How can a small helical protein grip a surface of strands and loops where greasy side chains lie among amides, charges and exposed backbone? That is the problem posed by this site on a fimbrial protein from Enterobacterales, and the binder facing it is a 68-residue minibinder. All structures and binding effects described here are computed predictions, not measurements.

The target sequence: MQTKNWYTYRAYLGVILVVCSVYVHAADNVKVTVKSNVTEGSCALSGPGAQPFLYGHMGSEFTPSQRTVETMILNITVKCKGSVAGKKGTIQVTGPLLQGQTDIFSAPKSTASHVGVAVREGVYSGALSQFYTPGEVVSKANPDTYVGQVDAVNGGVYPYTLGLVSDGTTPGLGTVNATLTFEIKYQ

The starting binder, which is the initial running best: LEEKAEEIYDYLMENEGEDPEELIAIVNAAYQIYAEIRAKRKLTPEERERIEKLKKLEAKLIKRAASQ

The predicted pose of the binder on its target:
């Protein structure tokens, strides 16, 4: 029981380290900021103030072949006053980006490394492993969504899919915060 | 909190045919409640299963709303 069982001591330490690893969580929160451009007509955008991811995730869930671990739908509502017949709108999506990335969002107050939020126009129904595909997600170079599809007379509901995504490196401990800004523009 | 989440879930499953825009708003209210629960404790397997059903329902509701 006591003194000198080196192998028993190492096994005990191993169990302790495993238990500590189980408490590691990569991310859990997305903050949504919606801005209306009142100079672009009579439509206003609205959405939830926050869109949480609902599951806890360990950093080890993010692998090079499975960079996305959870998705959530975010609905942006457009309400219009006054008619702007013949005009169609576009919703631009912007926000702070994860270091080194052009298409993964992460606000400065995030404490987890190598993880952020990718955004798709519409409801994504494909495989989780295919959710993050460069060129198919909103990016700094391609921030426009629903291009020419926003009804400037009736408005509507415009869904987006958010995915919790690594940059390809296993995320560190902490929380993820993404601040997404939605702005309607008319053409 | 748990009771409210269960009540909302049951309502949604029993009333899938109602106005899709109203149901979408209710689904999102359920998500906020589950997020509050998750902030305090781990979600149970049953709660996770319900959330996955809500995600599927939401996708169907959005598709139905777009068809109207």
């Amino acid at each position: 029981m006591q003194t000198k069982n080196w192998y028993t001591y190492r096994a005990y330490l191993g169990v302790i380290l495993v238990v500590c690893s189980v408490y590691v969580h990569a991310a859990d929160n997305v903050k949504v900021t919606v801005k209306s451009n009142v100079t672009e007509g009579s439509c206003a955008l609205s959405g939830p103030g926050a869109q949480p991811f609902l599951y806890g995730h360990m950093g080890s869930e993010f692998t090079p072949s499975q960079r996305t671990v959870e998705t959530m739908i975010l609905n942006i509502t457009v309400k219009c006053k006054g008619s702007v017949a013949g005009k169609k709108g576009t919703i631009q999506v912007t926000g702070p980006l994860l270091q080194g990335q052009t298409d993964i969002f992460s606000a400065p107050k995030s404490t987890a490394s190598h993880v952020g939020v990718a955004v798709r126009e519409g409801v994504y129904s494909g495989a989780l492993s295919q959710f993050y595909t460069p060129g198919e997600v909103v990016s700094k170079a391609n921030p426009d969504t629903y291009v020419g599809q926003v009804d400037a007379v009736n408005g509507g509901v415009y869904p987006y899919t958010l995915g919790l995504v690594s940059d390809g490196t296993t995320p560190g401990l902490g929380t993820v915060n993404a601040t997404l800004t939605f702005e309607i523009k008319y053409q | 909190l748990e009771e409210k989440a269960e009540e909302i879930y049951d309502y949604l499953m029993e009333n899938e045919g109602e106005d899709p825009e109203e149901l979408i708003a209710i689904v999102n209210a359920a998500y906020q409640i589950y997020a509050e629960i998750r902030a305090k404790r781990k979600l149970t397997p049953e709660e996770r299963e319900r959330i996955e059903k809500l995600k599927k329902l939401e996708a169907k509701l959005i598709k139905r709303a777009a068809s109207q």

## Position 34

What follows from changing tyrosine 34 to isoleucine, where the binder's second helix just grazes target Leu54? The mutant ranks worse and is set aside. Isoleucine also grazes Leu54, but the binder shifts and its Tyr31 leaves target Met72. The ring may help position its neighbours.

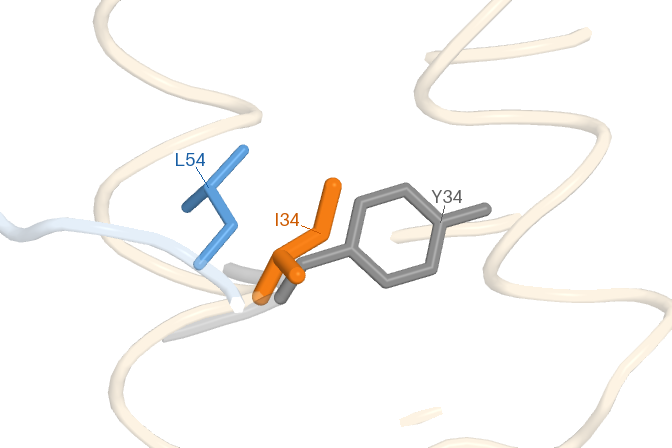
Tyrosine 34 to isoleucine beside target Leu54, with the old side chain gray, the new one orange and target residues blue. Dashes in these pictures mark polar contacts in a single prediction; a bond that most other predictions lack is treated as absent in the text.

## Position 58

In the third helix, the binder's Glu58 lies against target Ile73 and hydrogen-bonds to Asn75. What does glutamate 58 to histidine do? The predicted effect is strongly negative. No reliable bound arrangement emerges, so it is only an inference that histidine cannot replace the carboxylate's bond.

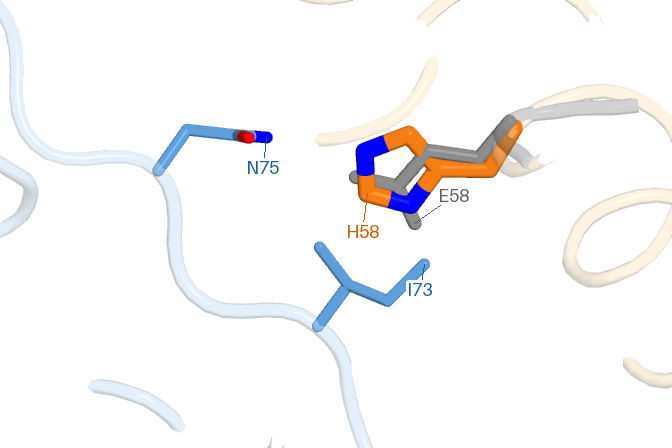
Glutamate 58 to histidine, overlaid on the earlier pose, with target Ile73 and Asn75.

## Position 48

How does arginine 48 to leucine fare, given that this third-helix residue rests on target Tyr55 and bonds to it through the backbone? It ranks far worse. The complex cannot be modelled with confidence, leaving no contacts to explain the drop.

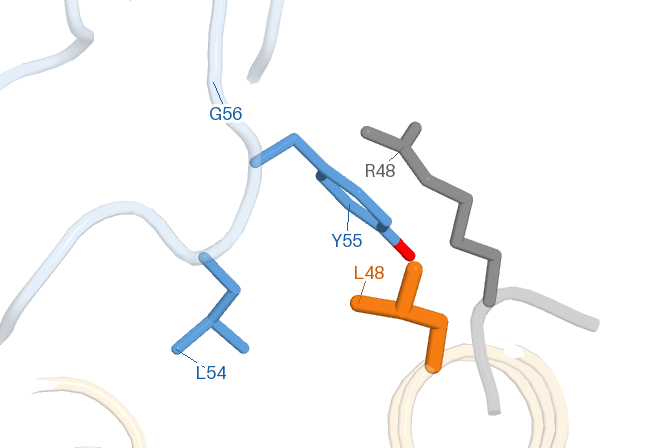
Arginine 48 to leucine with target Leu54, Tyr55 and Gly56.

## Position 51

What about isoleucine 51 to valine, where the third helix meets target Leu54 and Tyr55? The predicted effect is positive, and this mutant becomes the running best. Valine touches the same residues, so the contacts do not explain the gain; a smaller branched group may simply fit more easily.

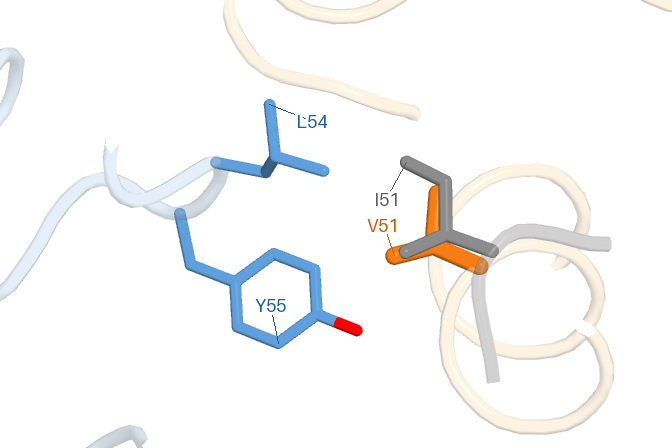
Isoleucine 51 to valine with target Leu54 and Tyr55.

## Position 62

Further along that helix, the binder's Ile62 sits against target Ile73, Val123 and Pro159. What comes of isoleucine 62 to threonine? The mutant ranks far worse. Threonine keeps Pro159 and hydrogen-bonds to target Asn75, but gives up Ile73 and Val123. A polar bond seems a poor exchange for that hydrophobic contact.

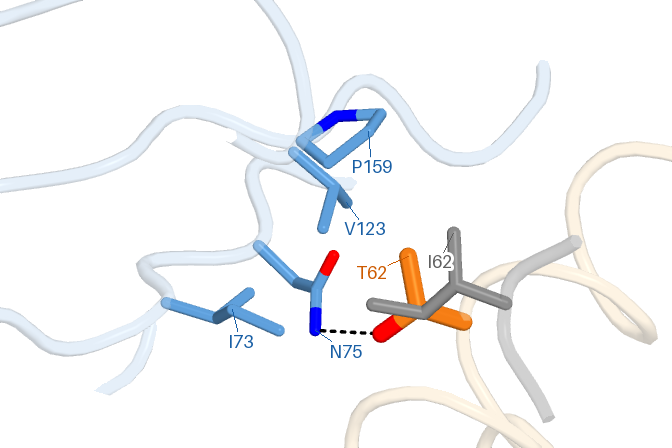
Isoleucine 62 to threonine with target Ile73, Asn75, Val123 and Pro159.

## Position 59

What happens with alanine 59 to valine, at a third-helix position that only brushes target Ile73 and Val123? It ranks better, and Val59 joins Val51 in the running best. Valine reaches Val123, while binder Glu21 gains target Val157, and binder Ile24 and Ile62 gain target Asn75. The added bulk may settle both helices, although binder Lys55 leaves target Met72.

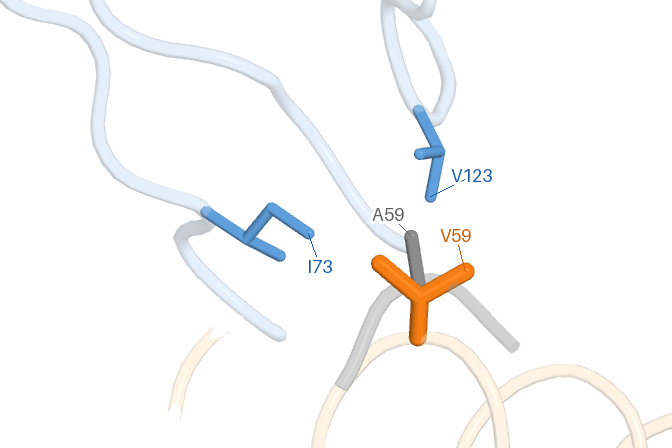
Alanine 59 to valine with target Ile73 and Val123.

## Position 62 beside Val59

Binder Ile62 now touches target Asn75 as well as Ile73, Val123 and Pro159. How does isoleucine 62 to threonine fare in this setting? The predicted effect is again strongly negative. Threonine bonds to Asn75 and keeps Val123 and Pro159, but loses Ile73, and binder Glu58 loses its own bond to Asn75. Losing Ile73 is common to both threonine mutants and may be the main cost.

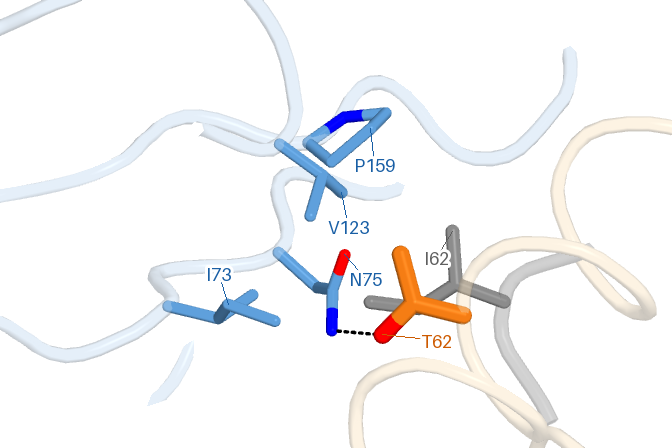
Isoleucine 62 to threonine among target Ile73, Asn75, Val123 and Pro159.

## Position 24

What does isoleucine 24 to tyrosine do where the second helix leans on target Asn75? This mutant ranks worse. The ring lies against target Val157 instead, and binder Ile62 also loses Asn75. Tyrosine may be too bulky to sit here without disturbing nearby contacts.

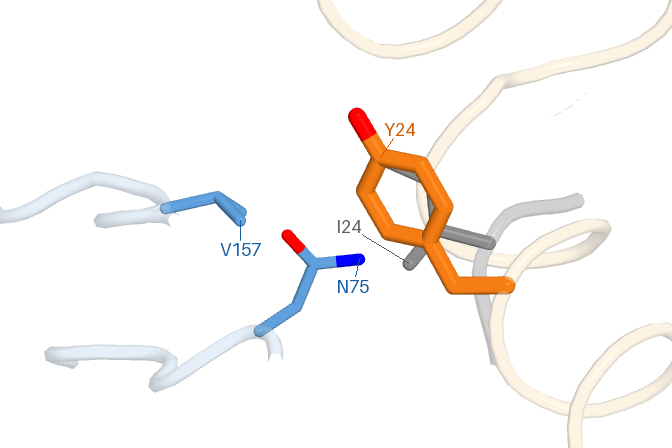
Isoleucine 24 to tyrosine with target Asn75 and Val157.

## Position 43

In the loop between the second and third helices, binder Leu43 touches target Tyr55. What is the result of leucine 43 to valine? The predicted effect is negative. Valine still meets Tyr55, so the contacts give no clear reason, though a shorter side chain may cover the ring less well.

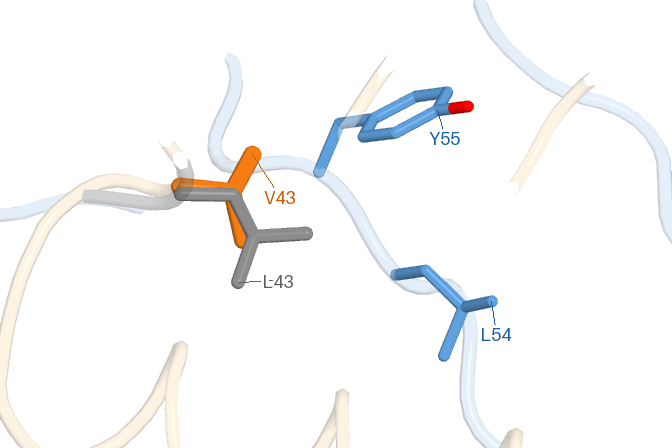
Leucine 43 to valine with target Leu54 and Tyr55.

## Alanine at 62

And isoleucine 62 to alanine, at the binder's contact with target Ile73, Asn75, Val123 and Pro159? It ranks far worse than the running best. Alanine retains only Pro159, and the binder moves. Its Val59 now reaches Ile73, but apparently cannot make up for the missing hydrocarbon.

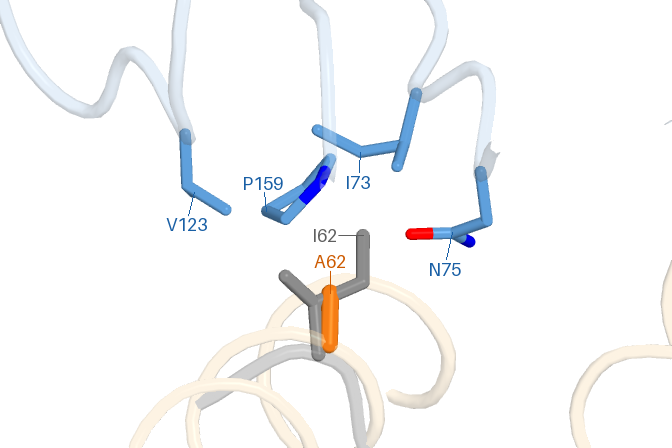
Isoleucine 62 to alanine, the old binder overlaid on the new pose, with target Ile73, Asn75, Val123 and Pro159.

## Tyrosine at 43

How does leucine 43 to tyrosine affect the loop's contact with target Tyr55? The predicted effect is positive, and the substitution is carried into the running best. Tyrosine keeps Tyr55, spreads onto target Leu54 and hydrogen-bonds to that residue's backbone. These gains seem to outweigh looser packing elsewhere, between binder Glu52 and Tyr55 and between binder Val59 and target Val123.

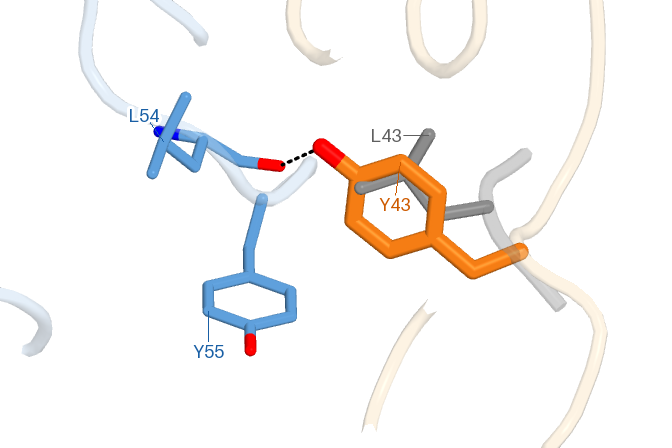
Leucine 43 to tyrosine with target Leu54 and Tyr55.

## Position 31

From the second helix, binder Tyr31 lies across target Leu54 and Met72. What does tyrosine 31 to phenylalanine change? The mutant ranks worse. The ring stays on Leu54 but loses Met72, suggesting that the hydroxyl extends its reach or helps orient it.

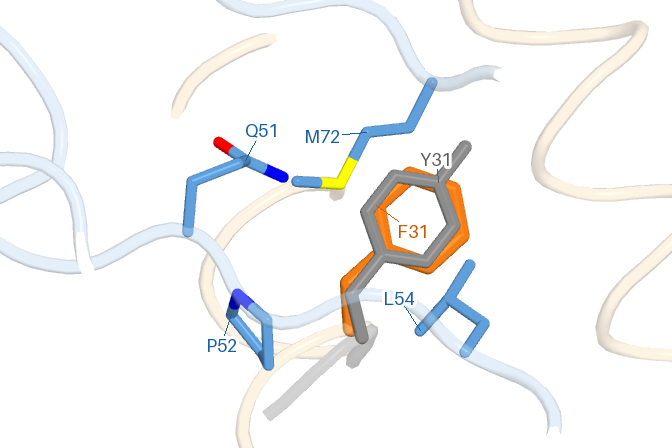
Tyrosine 31 to phenylalanine with target Gln51, Pro52, Leu54 and Met72.

## Position 32

Next door, binder Gln32 rests on target Pro52 and bonds to the backbone of Ala50. What follows from glutamine 32 to glutamate? The predicted effect is large and negative. Glutamate instead touches target Gly49 and bonds to its backbone, while the binder shifts and its Glu21, Ile24 and Tyr31 lose earlier contacts. Glutamine can donate a hydrogen bond to a backbone carbonyl and charged glutamate cannot, which may explain the move.

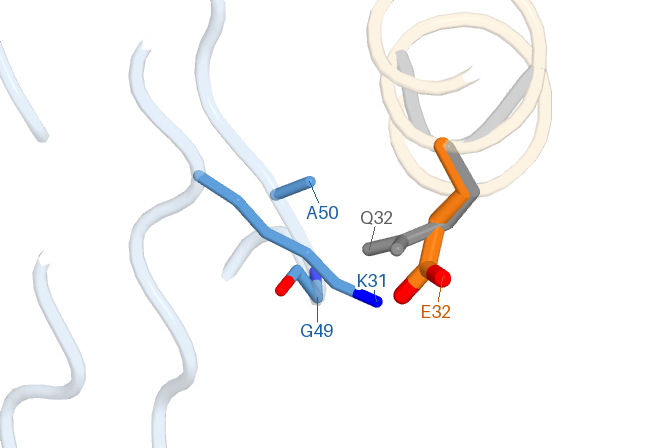
Glutamine 32 to glutamate, the old binder overlaid on the new pose, with target Lys31, Gly49 and Ala50.

## Position 28

What about asparagine 28 to phenylalanine, where the second helix touches target Pro48 and hydrogen-bonds to Gln51? It ranks far worse. The ring contacts both residues but cannot make the bond, so this spot probably suits a compact polar group.

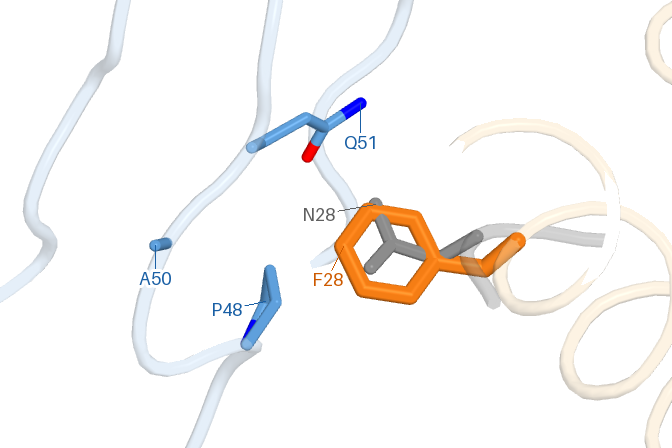
Asparagine 28 to phenylalanine with target Pro48, Ala50 and Gln51.

## Valine at 62

How does isoleucine 62 to valine fare against target Ile73, Asn75, Val123 and Pro159, all touched by the isoleucine? The predicted effect is negative. Valine reaches only Pro159. Since it is also branched and nonpolar, length appears to matter here alongside hydrophobicity.

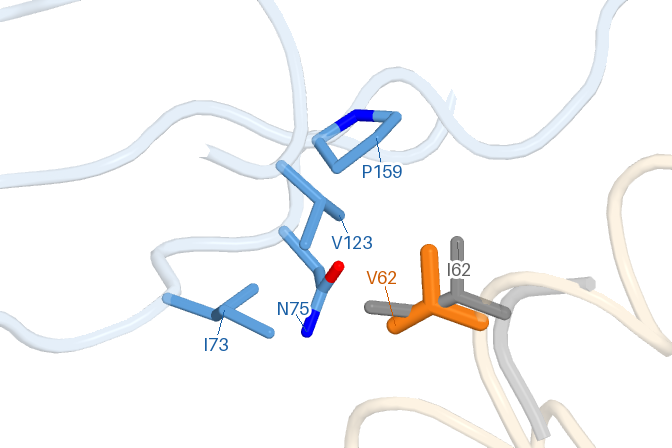
Isoleucine 62 to valine with target Ile73, Asn75, Val123 and Pro159.

## Phenylalanine at 43

The binder's loop tyrosine covers target Leu54 and Tyr55 and bonds to the Leu54 backbone. What does tyrosine 43 to phenylalanine do? The mutant ranks worse. The ring keeps both partners, but the hydrogen bond is gone, implying that the hydroxyl supplies part of tyrosine's advantage.

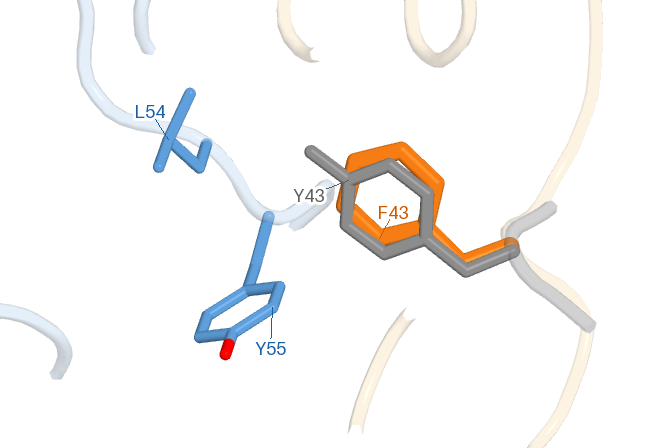
Tyrosine 43 to phenylalanine with target Leu54 and Tyr55.

## Position 24 with Tyr43 present

With binder Ile24 still against target Asn75, what comes of isoleucine 24 to tyrosine now? The predicted effect is strongly negative. This time the ring stays on Asn75, but binder Glu58 loses its bond there, and binder Glu21 and Tyr31 leave target Val157 and Met72, respectively. Crowding would fit both tyrosine mutants.

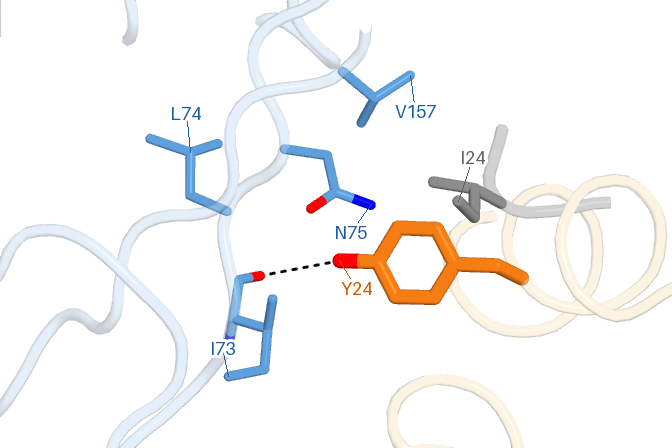
Isoleucine 24 to tyrosine with target Ile73, Leu74, Asn75 and Val157.

## Leucine at 58

What happens with glutamate 58 to leucine, where the third helix touches target Ile73 and bonds to Asn75? It ranks far worse. Leucine keeps Ile73 but offers no hydrogen bond, while binder Tyr31 loses target Met72 and binder Ile62 loses target Val123. Together with the histidine mutant, this suggests that the carboxylate helps hold the helix in place.

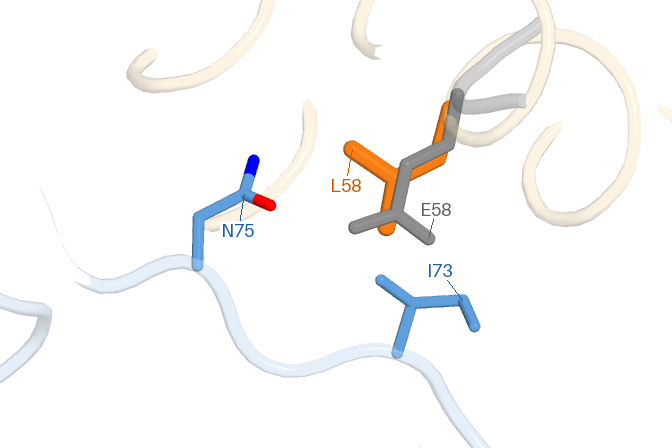
Glutamate 58 to leucine with target Ile73 and Asn75.

## The overall best

Which design comes out ahead? It combines isoleucine 51 to valine, alanine 59 to valine and leucine 43 to tyrosine. It ranks far better than the start, and its interface is predicted with confidence.

Its sequence: LEEKAEEIYDYLMENEGEDPEELIAIVNAAYQIYAEIRAKRKYTPEERERVEKLKKLEVKLIKRAASQ

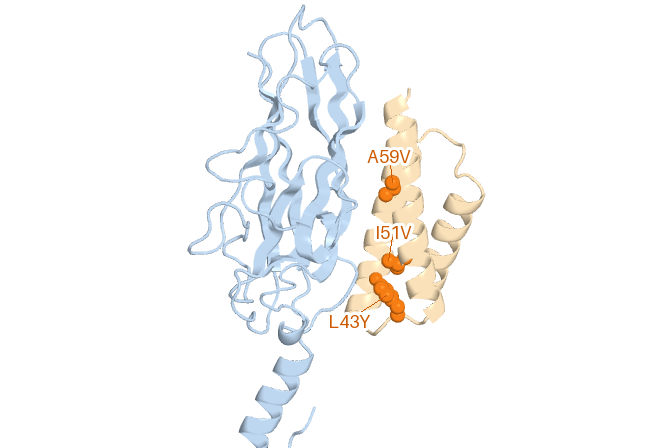
The final complex, with the target pale blue, the binder pale orange and the substituted side chains as orange spheres.

## What does this target want from a binder?

The predictions favor covering two hydrophobic patches with closely sized side chains. At target Leu54 and Tyr55, they prefer binder Tyr43 with its hydrogen bond, a compact Val51, Arg48, and Tyr31 reaching across to target Met72. At target Ile73, Val123 and Pro159, they prefer a full-length isoleucine at binder position 62. Valine is favored over alanine at nearby 59, although its direct contact does not persist.

Around these patches, the predictions favor specific polar pairs: binder Asn28 with target Gln51, binder Gln32 with the target's Ala50 backbone, and binder Glu58 with target Asn75. On the binder, they disfavor hydrophobic replacements at 28 and 58, histidine at 58, an acid at 32, shorter residues at 62 and valine at 43. They also weigh against tyrosine at 24, isoleucine at 34, leucine at 48 and removing the hydroxyl at 31 or 43.